Engineer: An exposed proline near the end of a helix sits in the middle of this site, with both binder helices lying against it. The target is N-(5'-phosphoribosyl)anthranilate isomerase from an unclassified member of the Cyanobacteriota, possibly just one domain of it.

The target sequence is: MRIKICGITHSEQAIAIARLGATDLGFIAVPSSPRYLSPSQLLQLGLALTGEQLSVGRIGVFVDASFSSIIENIHMGGLTGVQLHGQETLHYVRELRHSLLRSGFPEIEILKAFRIKTAQDWQMIPSYMPLVDGVLLDAYHPHLMGGTGYTLNWKDLKEFTPTGPWFLAGGLSPDNITDALRHVQPHGIDLSSGVERSPGDKDLERVSLLFKKLINIPLID

The starting design, a 63-residue minibinder, is: MSKQELMDALIEAAFEAEIAETEEKIDAYDGDDDDELEDDIEYLQMLRRKRAYLRRWWRRRRR

This is the structural model for those sequences.
Amino acid sequence: MRIKICGITHSEQAIAIARLGATDLGFIAVPSSPRYLSPSQLLQLGLALTGEQLSVGRIGVFVDASFSSIIENIHMGGLTGVQLHGQETLHYVRELRHSLLRSGFPEIEILKAFRIKTAQDWQMIPSYMPLVDGVLLDAYHPHLMGGTGYTLNWKDLKEFTPTGPWFLAGGLSPDNITDALRHVQPHGIDLSSGVERSPGDKDLERVSLLFKKLINIPLID
Amino acid sequence: MSKQELMDALIEAAFEAEIAETEEKIDAYDGDDDDELEDDIEYLQMLRRKRAYLRRWWRRRRR
Repeated sequence: MRIKICGITHSEQAIAIARLGATDLGFIAVPSSPRYLSPSQLLQLGLALTGEQLSVGRIGVFVDASFSSIIENIHMGGLTGVQLHGQETLHYVRELRHSLLRSGFPEIEILKAFRIKTAQDWQMIPSYMPLVDGVLLDAYHPHLMGGTGYTLNWKDLKEFTPTGPWFLAGGLSPDNITDALRHVQPHGIDLSSGVERSPGDKDLERVSLLFKKLINIPLID
Repeated sequence: MSKQELMDALIEAAFEAEIAETEEKIDAYDGDDDDELEDDIEYLQMLRRKRAYLRRWWRRRRR
């Protein structure tokens, strides 16, 4: 199972989290985010990972970004993938794939995030599958219609999981991961705020607890 | 048809449509831009590899 820890901003935390067993690290390339890394900050963090000979996936997170910005961040961070977390259309994703091929990045993973609020939301996923390498299903909505909560019912999400690589995301933490994984069997999980002291400052004790929970998941229910 | 079976069918249809469209672009190539042709060929190869990967998943589910 892939384990992605997103919103990394400190090189020492990136190294420690990779050594704890994270398969992928996420870096936010959205300037309005409290977890934002500029291309120069991403370069410094990437050099630290390379200097430690750590081979974790390096996933840049973008929202409706220009292709030139994506390509710059790929170069600067040594990114292995990009995550599209905005309103990127089928046309945008197709053109991004072609732009990456022309730029000499045929191997770059593209992930598309979907906010799943209703049954209609999952209907768009099949059309993206040829264009992406996986999807991220974000089940966290602080202001979902009717304003009830933070997470989608895991049981309901089970009915809408695609065939192929997918990540479970949205409000995951060491406190709820065991329950989430009883309901769905994703190819990966994505955590950010659930393992932080504050935005962009990862709590290494909570990250360690996450990995202990994943090893110690009840064998039989 | 279950919702999962509908999802799988829609995904397969999306692959077939994208592959067919790319094949038509390659077949219609008029020698204007060799780099564009090479990009489309590489893209088609990628689509075919991804479809083959997903078809293994569909076969496992049917068992």

How does it sit on the target?

Analyst: All the structures and outcomes here are computed predictions, with no experimental check. That proline is the target's Pro130, touched by the binder's Ala14, Phe15, Glu18 and Leu47. The first binder helix also covers the target's Trp122, Pro126 and Met129. The second crosses Arg97, His98, Leu101 and Arg102 on a neighbouring target helix, then reaches a loop around Thr163. Every residue numbered above 63 belongs to the target.

Engineer: Could Asp39Val, in the second helix, weaken the interaction with the target?

Analyst: Unlikely; it is predicted to strengthen it. The binder's Asp39 lies against the target's Arg102 and forms a salt bridge with it. Valine still touches Arg102 and adds His98 and Leu101, while the binder's Glu36 takes over the salt bridge. The design probably gains nonpolar packing without giving up the charge pair. This candidate becomes the current lead.

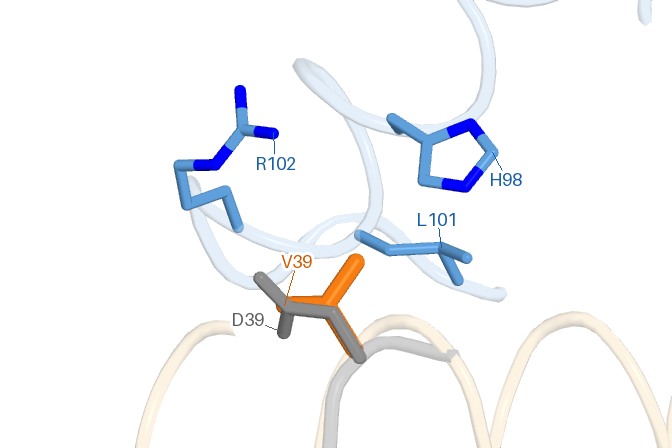
Asp39Val beside the target's His98, Leu101 and Arg102, with the old side chain in gray, the new one in orange and target residues in blue. Dashes in these pictures mark polar contacts in a single prediction; only those that persist from model to model count as bonds in the text.

Engineer: Could Asp35Glu cost the binder some of its grip?

Analyst: No, the predicted grip stays about as before. Neither acid makes a steady contact from this second-helix position, so a longer side chain with the same charge has little to act on. Far away, the binder's Met7 picks up the target's Phe160, with no evident benefit. The mutation is not kept.

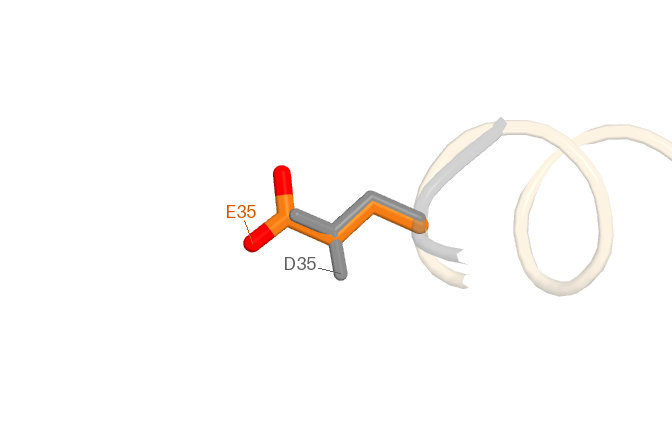
Asp35Glu, with no target residue close enough to be drawn.

Engineer: Does Val39Gly weaken or strengthen the grip?

Analyst: It weakens it in the prediction. Valine rests on the target's His98, Leu101 and Arg102, whereas glycine only grazes the first two. The Glu36 salt bridge to Arg102 disappears too, and a new Met7 contact with Phe160 does not compensate. Together with the aspartate result, this suggests the patch favors a nonpolar side chain that fills it. Glycine may also loosen the helix. Val39 stays.

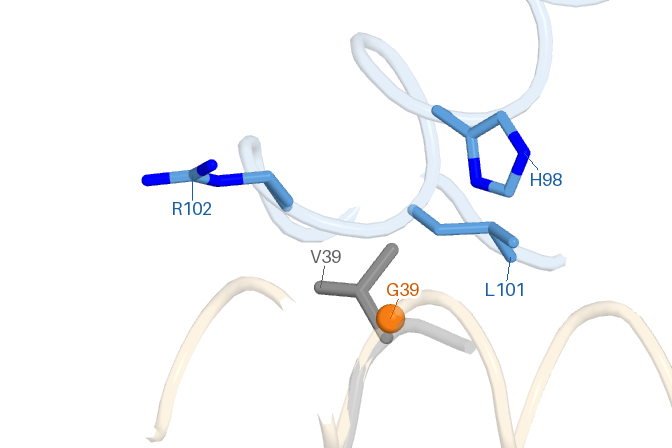
Val39Gly beside the target's His98, Leu101 and Arg102.

Engineer: Might the Ala14Ile variant be expected to bind more poorly?

Analyst: Yes, poorer binding is expected. The binder's Ala14 sits against the target's Pro130. Isoleucine keeps that contact and adds Ser127, while the binder's Ile11 gains Pro130 and Trp57 gains Pro165. But the start of the first helix loses its Lys3 salt bridge to Glu159 and the hydrogen bonds from Gln4 and Asp8 to Thr163. The branched side chain may be too bulky here, shifting the helix away from those partners. Ala14 stays.

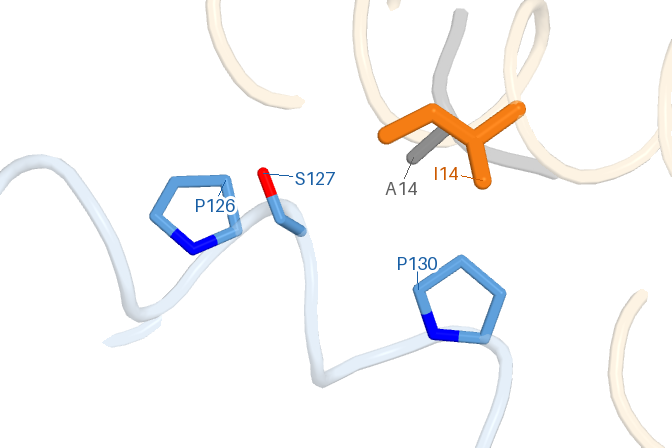
Ala14Ile beside the target's Pro126, Ser127 and Pro130.

Engineer: Could Ile11Ser weaken the interaction?

Analyst: Unlikely; the computed interaction stays similar. In the current lead, Ile11 lies on the target's Pro126 and Met129. Serine keeps both and also touches Thr163, giving it a hydrogen bond. The binder's Gln4 moves its own bond from Thr163 to the backbone of Thr161, Arg61 also bonds to Thr161, and Met7 meets Phe160. These gains may offset the smaller nonpolar surface. The lead keeps Ile11.

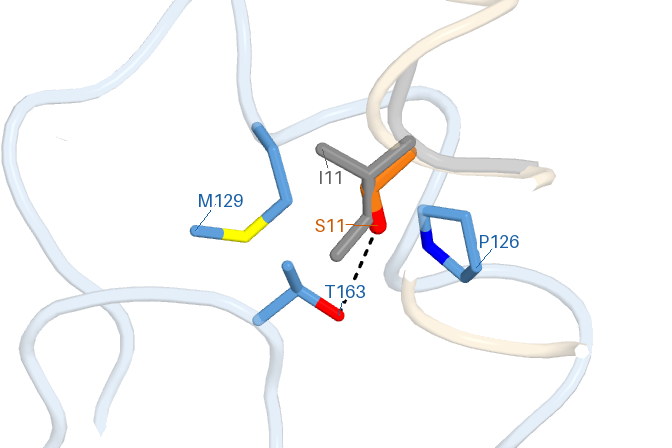
Ile11Ser beside the target's Pro126, Met129 and Thr163.

Engineer: Could Asp40Ile cost the binder some grip?

Analyst: No, the modelled grip is much the same. The binder's Asp40 hydrogen-bonds to the target's His98, and isoleucine finds no steady partner. Elsewhere, Gln4 gains the Thr161 backbone and Ile11 gains Pro162. Either the lost bond is worth little or these offset it. Unlike its neighbour at 39, this position shows no reward for a nonpolar residue, and Asp40 stays.

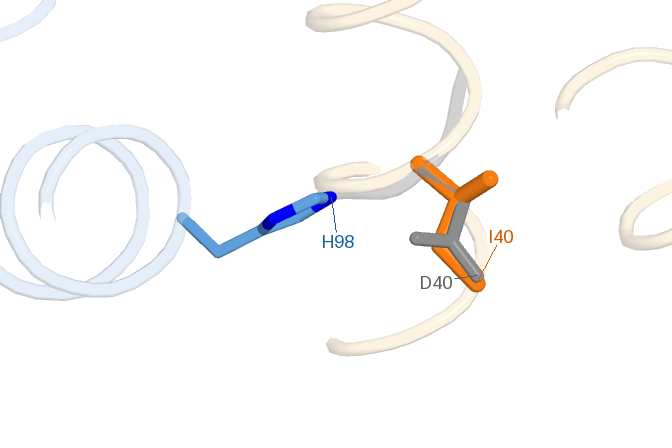
Asp40Ile beside the target's His98.

Engineer: Does Ile11Ser/Trp57Arg weaken or strengthen the grip?

Analyst: Neither; the predicted grip is essentially unchanged. Ser11 again keeps the target's Pro126 and Met129 and bonds to Thr163. Late in the second helix, Trp57 leans on the target's His187. Arginine, long and rich in hydrogen-bond donors, keeps that contact and bonds to both His187 and the Thr163 backbone. Gln4 again trades Thr163 for Thr161, and both it and Met7 touch Phe160. The extra bonds bring no clear gain, perhaps because water competes for them. Neither mutation is kept.

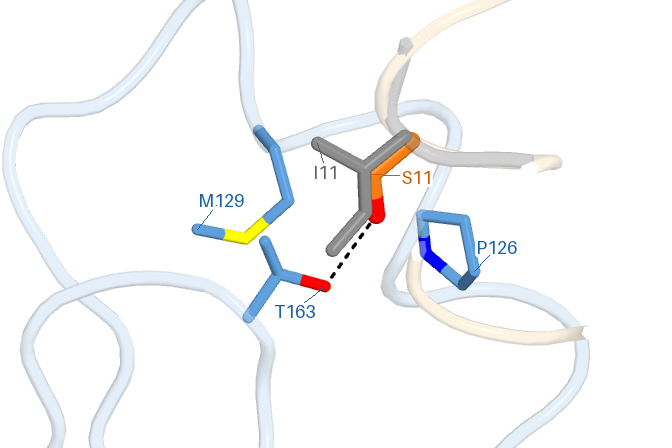
Ile11Ser beside the target's Pro126, Met129 and Thr163.

Engineer: Might Ile11Ser/Tyr43Phe be expected to bind more poorly?

Analyst: No; binding should be similar, by the prediction. Ser11 makes the same contacts as before. The binder's Tyr43 lies across the target's Arg97, His98 and Leu101, and phenylalanine keeps all three and adds Leu131, which the binder's Glu18 loses. Gln4 and Asp8 give up their bonds to Thr163, while Gln4 and Arg61 find Thr161 and Lys50 rests on Pro130. The ring seems able to do the packing without its hydroxyl. The lead is unchanged.

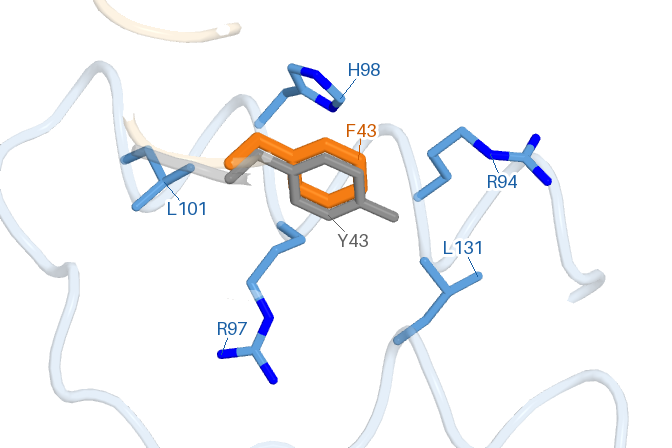
Tyr43Phe among the target's Arg94, Arg97, His98, Leu101 and Leu131.

Engineer: Could Asp8Tyr/Trp57Arg weaken the interaction?

Analyst: Unlikely; the pair is predicted to strengthen it. In the first helix, Asp8 hydrogen-bonds to the target's Thr163, whereas tyrosine packs against it. Position 57 leaves His187, and its arginine rests on Thr163 and bonds to its backbone. Gln4 switches from Thr163 to the backbone of Lys158, Ile11 gains Pro162, and Lys50 settles against Asp133 while losing its bond to the Pro130 backbone.

Closer packing around Thr163 from both helices may explain the gain. Trp57Arg brings no clear benefit alongside Ile11Ser, which hints at a role for the tyrosine, but neither mutation here is tested alone. Both are carried into the new lead.

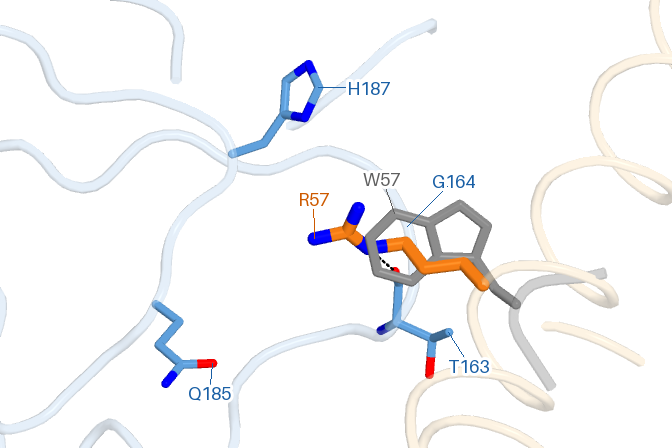
Trp57Arg beside the target's Thr163, Gly164, Gln185 and His187.

Engineer: Could Ala14Gly cost the binder some grip?

Analyst: Yes, the predicted grip loosens. Without alanine's methyl group, the position only brushes the target's Pro130. Neighbours slip too: the binder's Ile11 loses Pro162, Phe15 loses Met129, and Glu18 loses Pro130. Since isoleucine also fares worse, the likely need is a small side chain that fills the gap without crowding it. Alanine also supports a helix better than either replacement, and it stays.

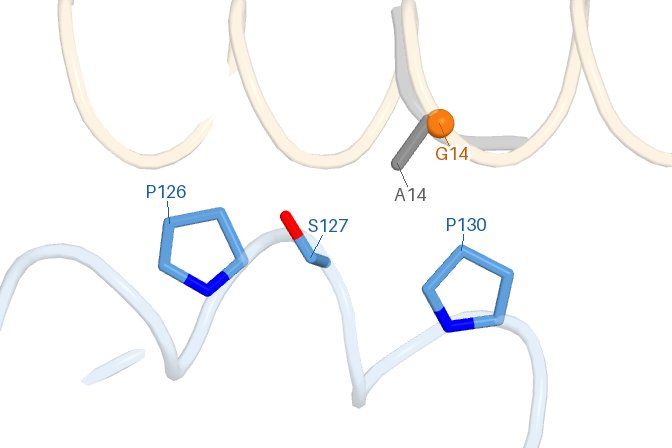
Ala14Gly beside the target's Pro126, Ser127 and Pro130.

Engineer: Does Glu36Gln/Glu42Gln weaken or strengthen the grip?

Analyst: Neither, as far as the model can tell. The binder's Glu36 salt bridge with the target's Arg102 becomes a hydrogen bond, and Gln42 lies on Leu101 just as Glu42 does. Farther along, Arg57 loses its bond to the Thr163 backbone. Glutamine has nearly the shape of glutamate and can still accept hydrogen bonds, so these two charges appear dispensable. The lead keeps both glutamates.

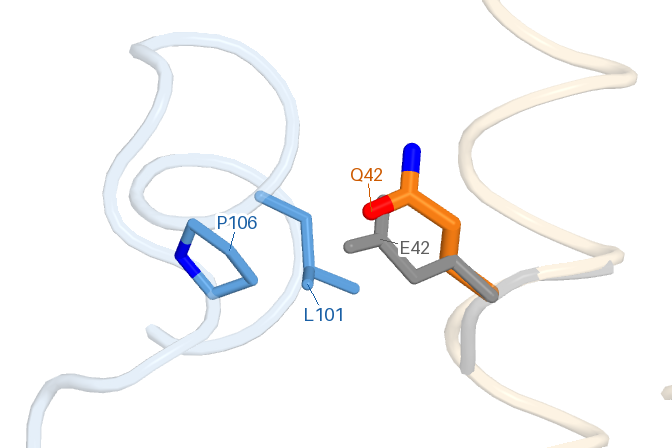
Glu42Gln beside the target's Leu101 and Pro106.

Engineer: Might Leu10Ala/Ile11Ser be expected to bind more poorly?

Analyst: No; similar binding is expected. Alanine at 10 still reaches the target's Pro126, as leucine does. Serine at 11 keeps Met129 and bonds to Thr163, but loses isoleucine's contacts with Pro126 and Pro162. This stretch of the first helix apparently tolerates less bulk, perhaps helped by the new hydrogen bond. Neither mutation is kept.

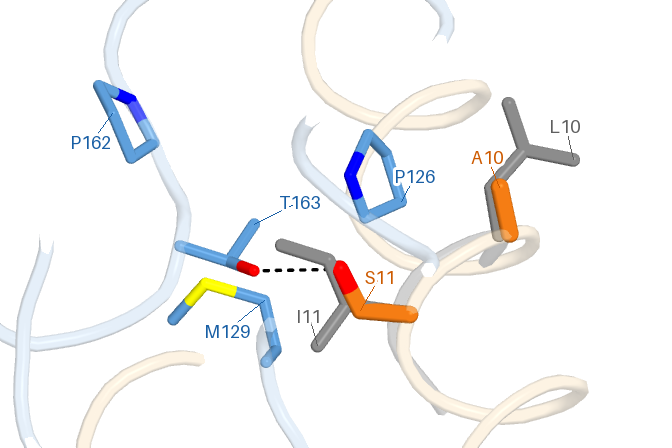
Leu10Ala/Ile11Ser beside the target's Pro126, Met129, Pro162 and Thr163.

Engineer: Could Leu10Ala/Tyr43Phe weaken the interaction?

Analyst: Unlikely; it is predicted to stay similar. Ala10 again holds the contact with the target's Pro126, and Phe43 adds Leu131 to tyrosine's Arg97, His98 and Leu101. The binder's Lys50 shifts its packing from Asp133 to Pro130. The main contacts survive, which probably explains why so little changes. The current lead stands.

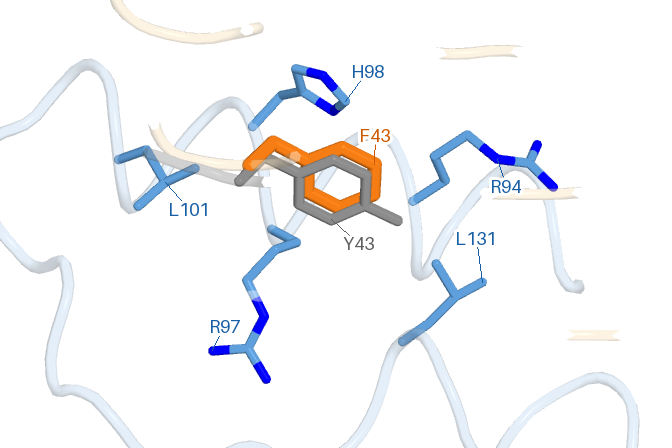
Tyr43Phe among the target's Arg94, Arg97, His98, Leu101 and Leu131.

Engineer: Could Ile11Ser alone cost the current lead some grip, now that it carries Tyr8 and Arg57?

Analyst: No, the computed grip stays about level. Serine keeps the target's Pro126 and Met129 but loses Pro162, and the binder's Arg57 stops packing against Thr163. This time serine makes no steady bond to Thr163, so that bond cannot be the whole reason it is tolerated. Position 11 may simply depend little on side-chain size. Ile11 stays.

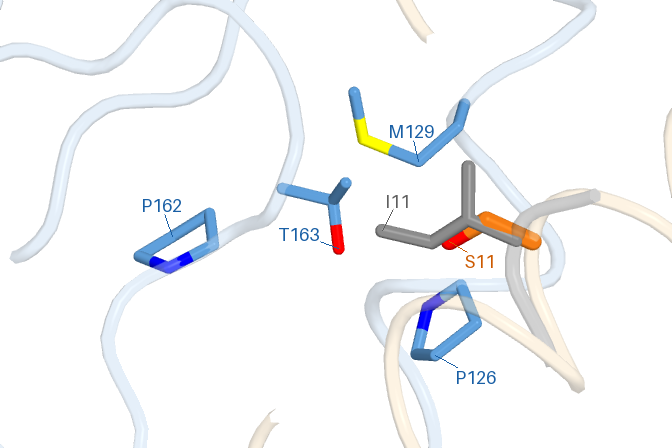
Ile11Ser beside the target's Pro126, Met129, Pro162 and Thr163.

Engineer: Does Asp35Glu/Tyr43Phe weaken or strengthen the grip?

Analyst: Neither; the prediction is essentially unchanged. Where Asp35 has no steady partner, glutamate just skims the target's Arg102. Phe43 again keeps tyrosine's contacts and adds Leu131, while the binder's Ile11 loses Pro162 and Lys50 no longer packs against Asp133. These conservative swaps seem to rearrange minor contacts without net benefit, and neither is kept.

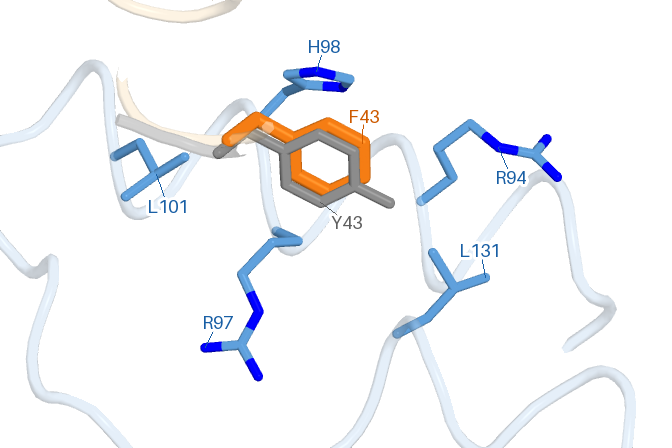
Tyr43Phe among the target's Arg94, Arg97, His98, Leu101 and Leu131.

Engineer: Which design comes out best overall?

Analyst: The one carrying Asp8Tyr/Asp39Val/Trp57Arg. It is predicted to bind better than the start, and its interface is modelled with confidence.

Its sequence is: MSKQELMYALIEAAFEAEIAETEEKIDAYDGDDDDELEVDIEYLQMLRRKRAYLRRRWRRRRR

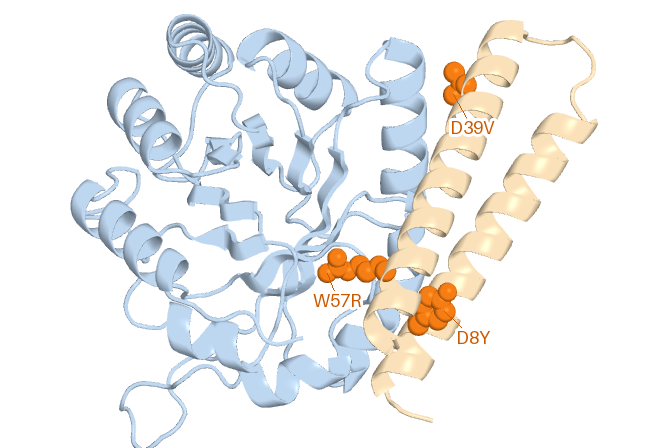
The whole final complex, with the target in pale blue, the binder in pale orange and the side chains that differ from the start as orange spheres.

Engineer: So what does this target want from a binder?

Analyst: The predictions favor well-fitted packing in three places. Against the target's His98, Leu101 and Arg102, they prefer valine at binder position 39 to aspartate or glycine. Against Pro130, they prefer alanine at 14. Around Thr163, they favor Tyr8 and Arg57 as a pair.

Binder positions 10, 11, 35, 36, 40 and 42 tolerate the replacements tried, and either tyrosine or phenylalanine serves at 43. The binder's Met7, Phe15 and Leu47 add nonpolar packing, and Lys3, Glu18 and Lys50 pair with the target's Glu159, Arg94 and Asp133, but their importance is untested.

The predictions argue against glycine at 14 or 39 and against a bulky, branched residue at 14. They also caution against judging a mutation by its new contacts alone, since those can come with no net gain or with losses farther along the helix.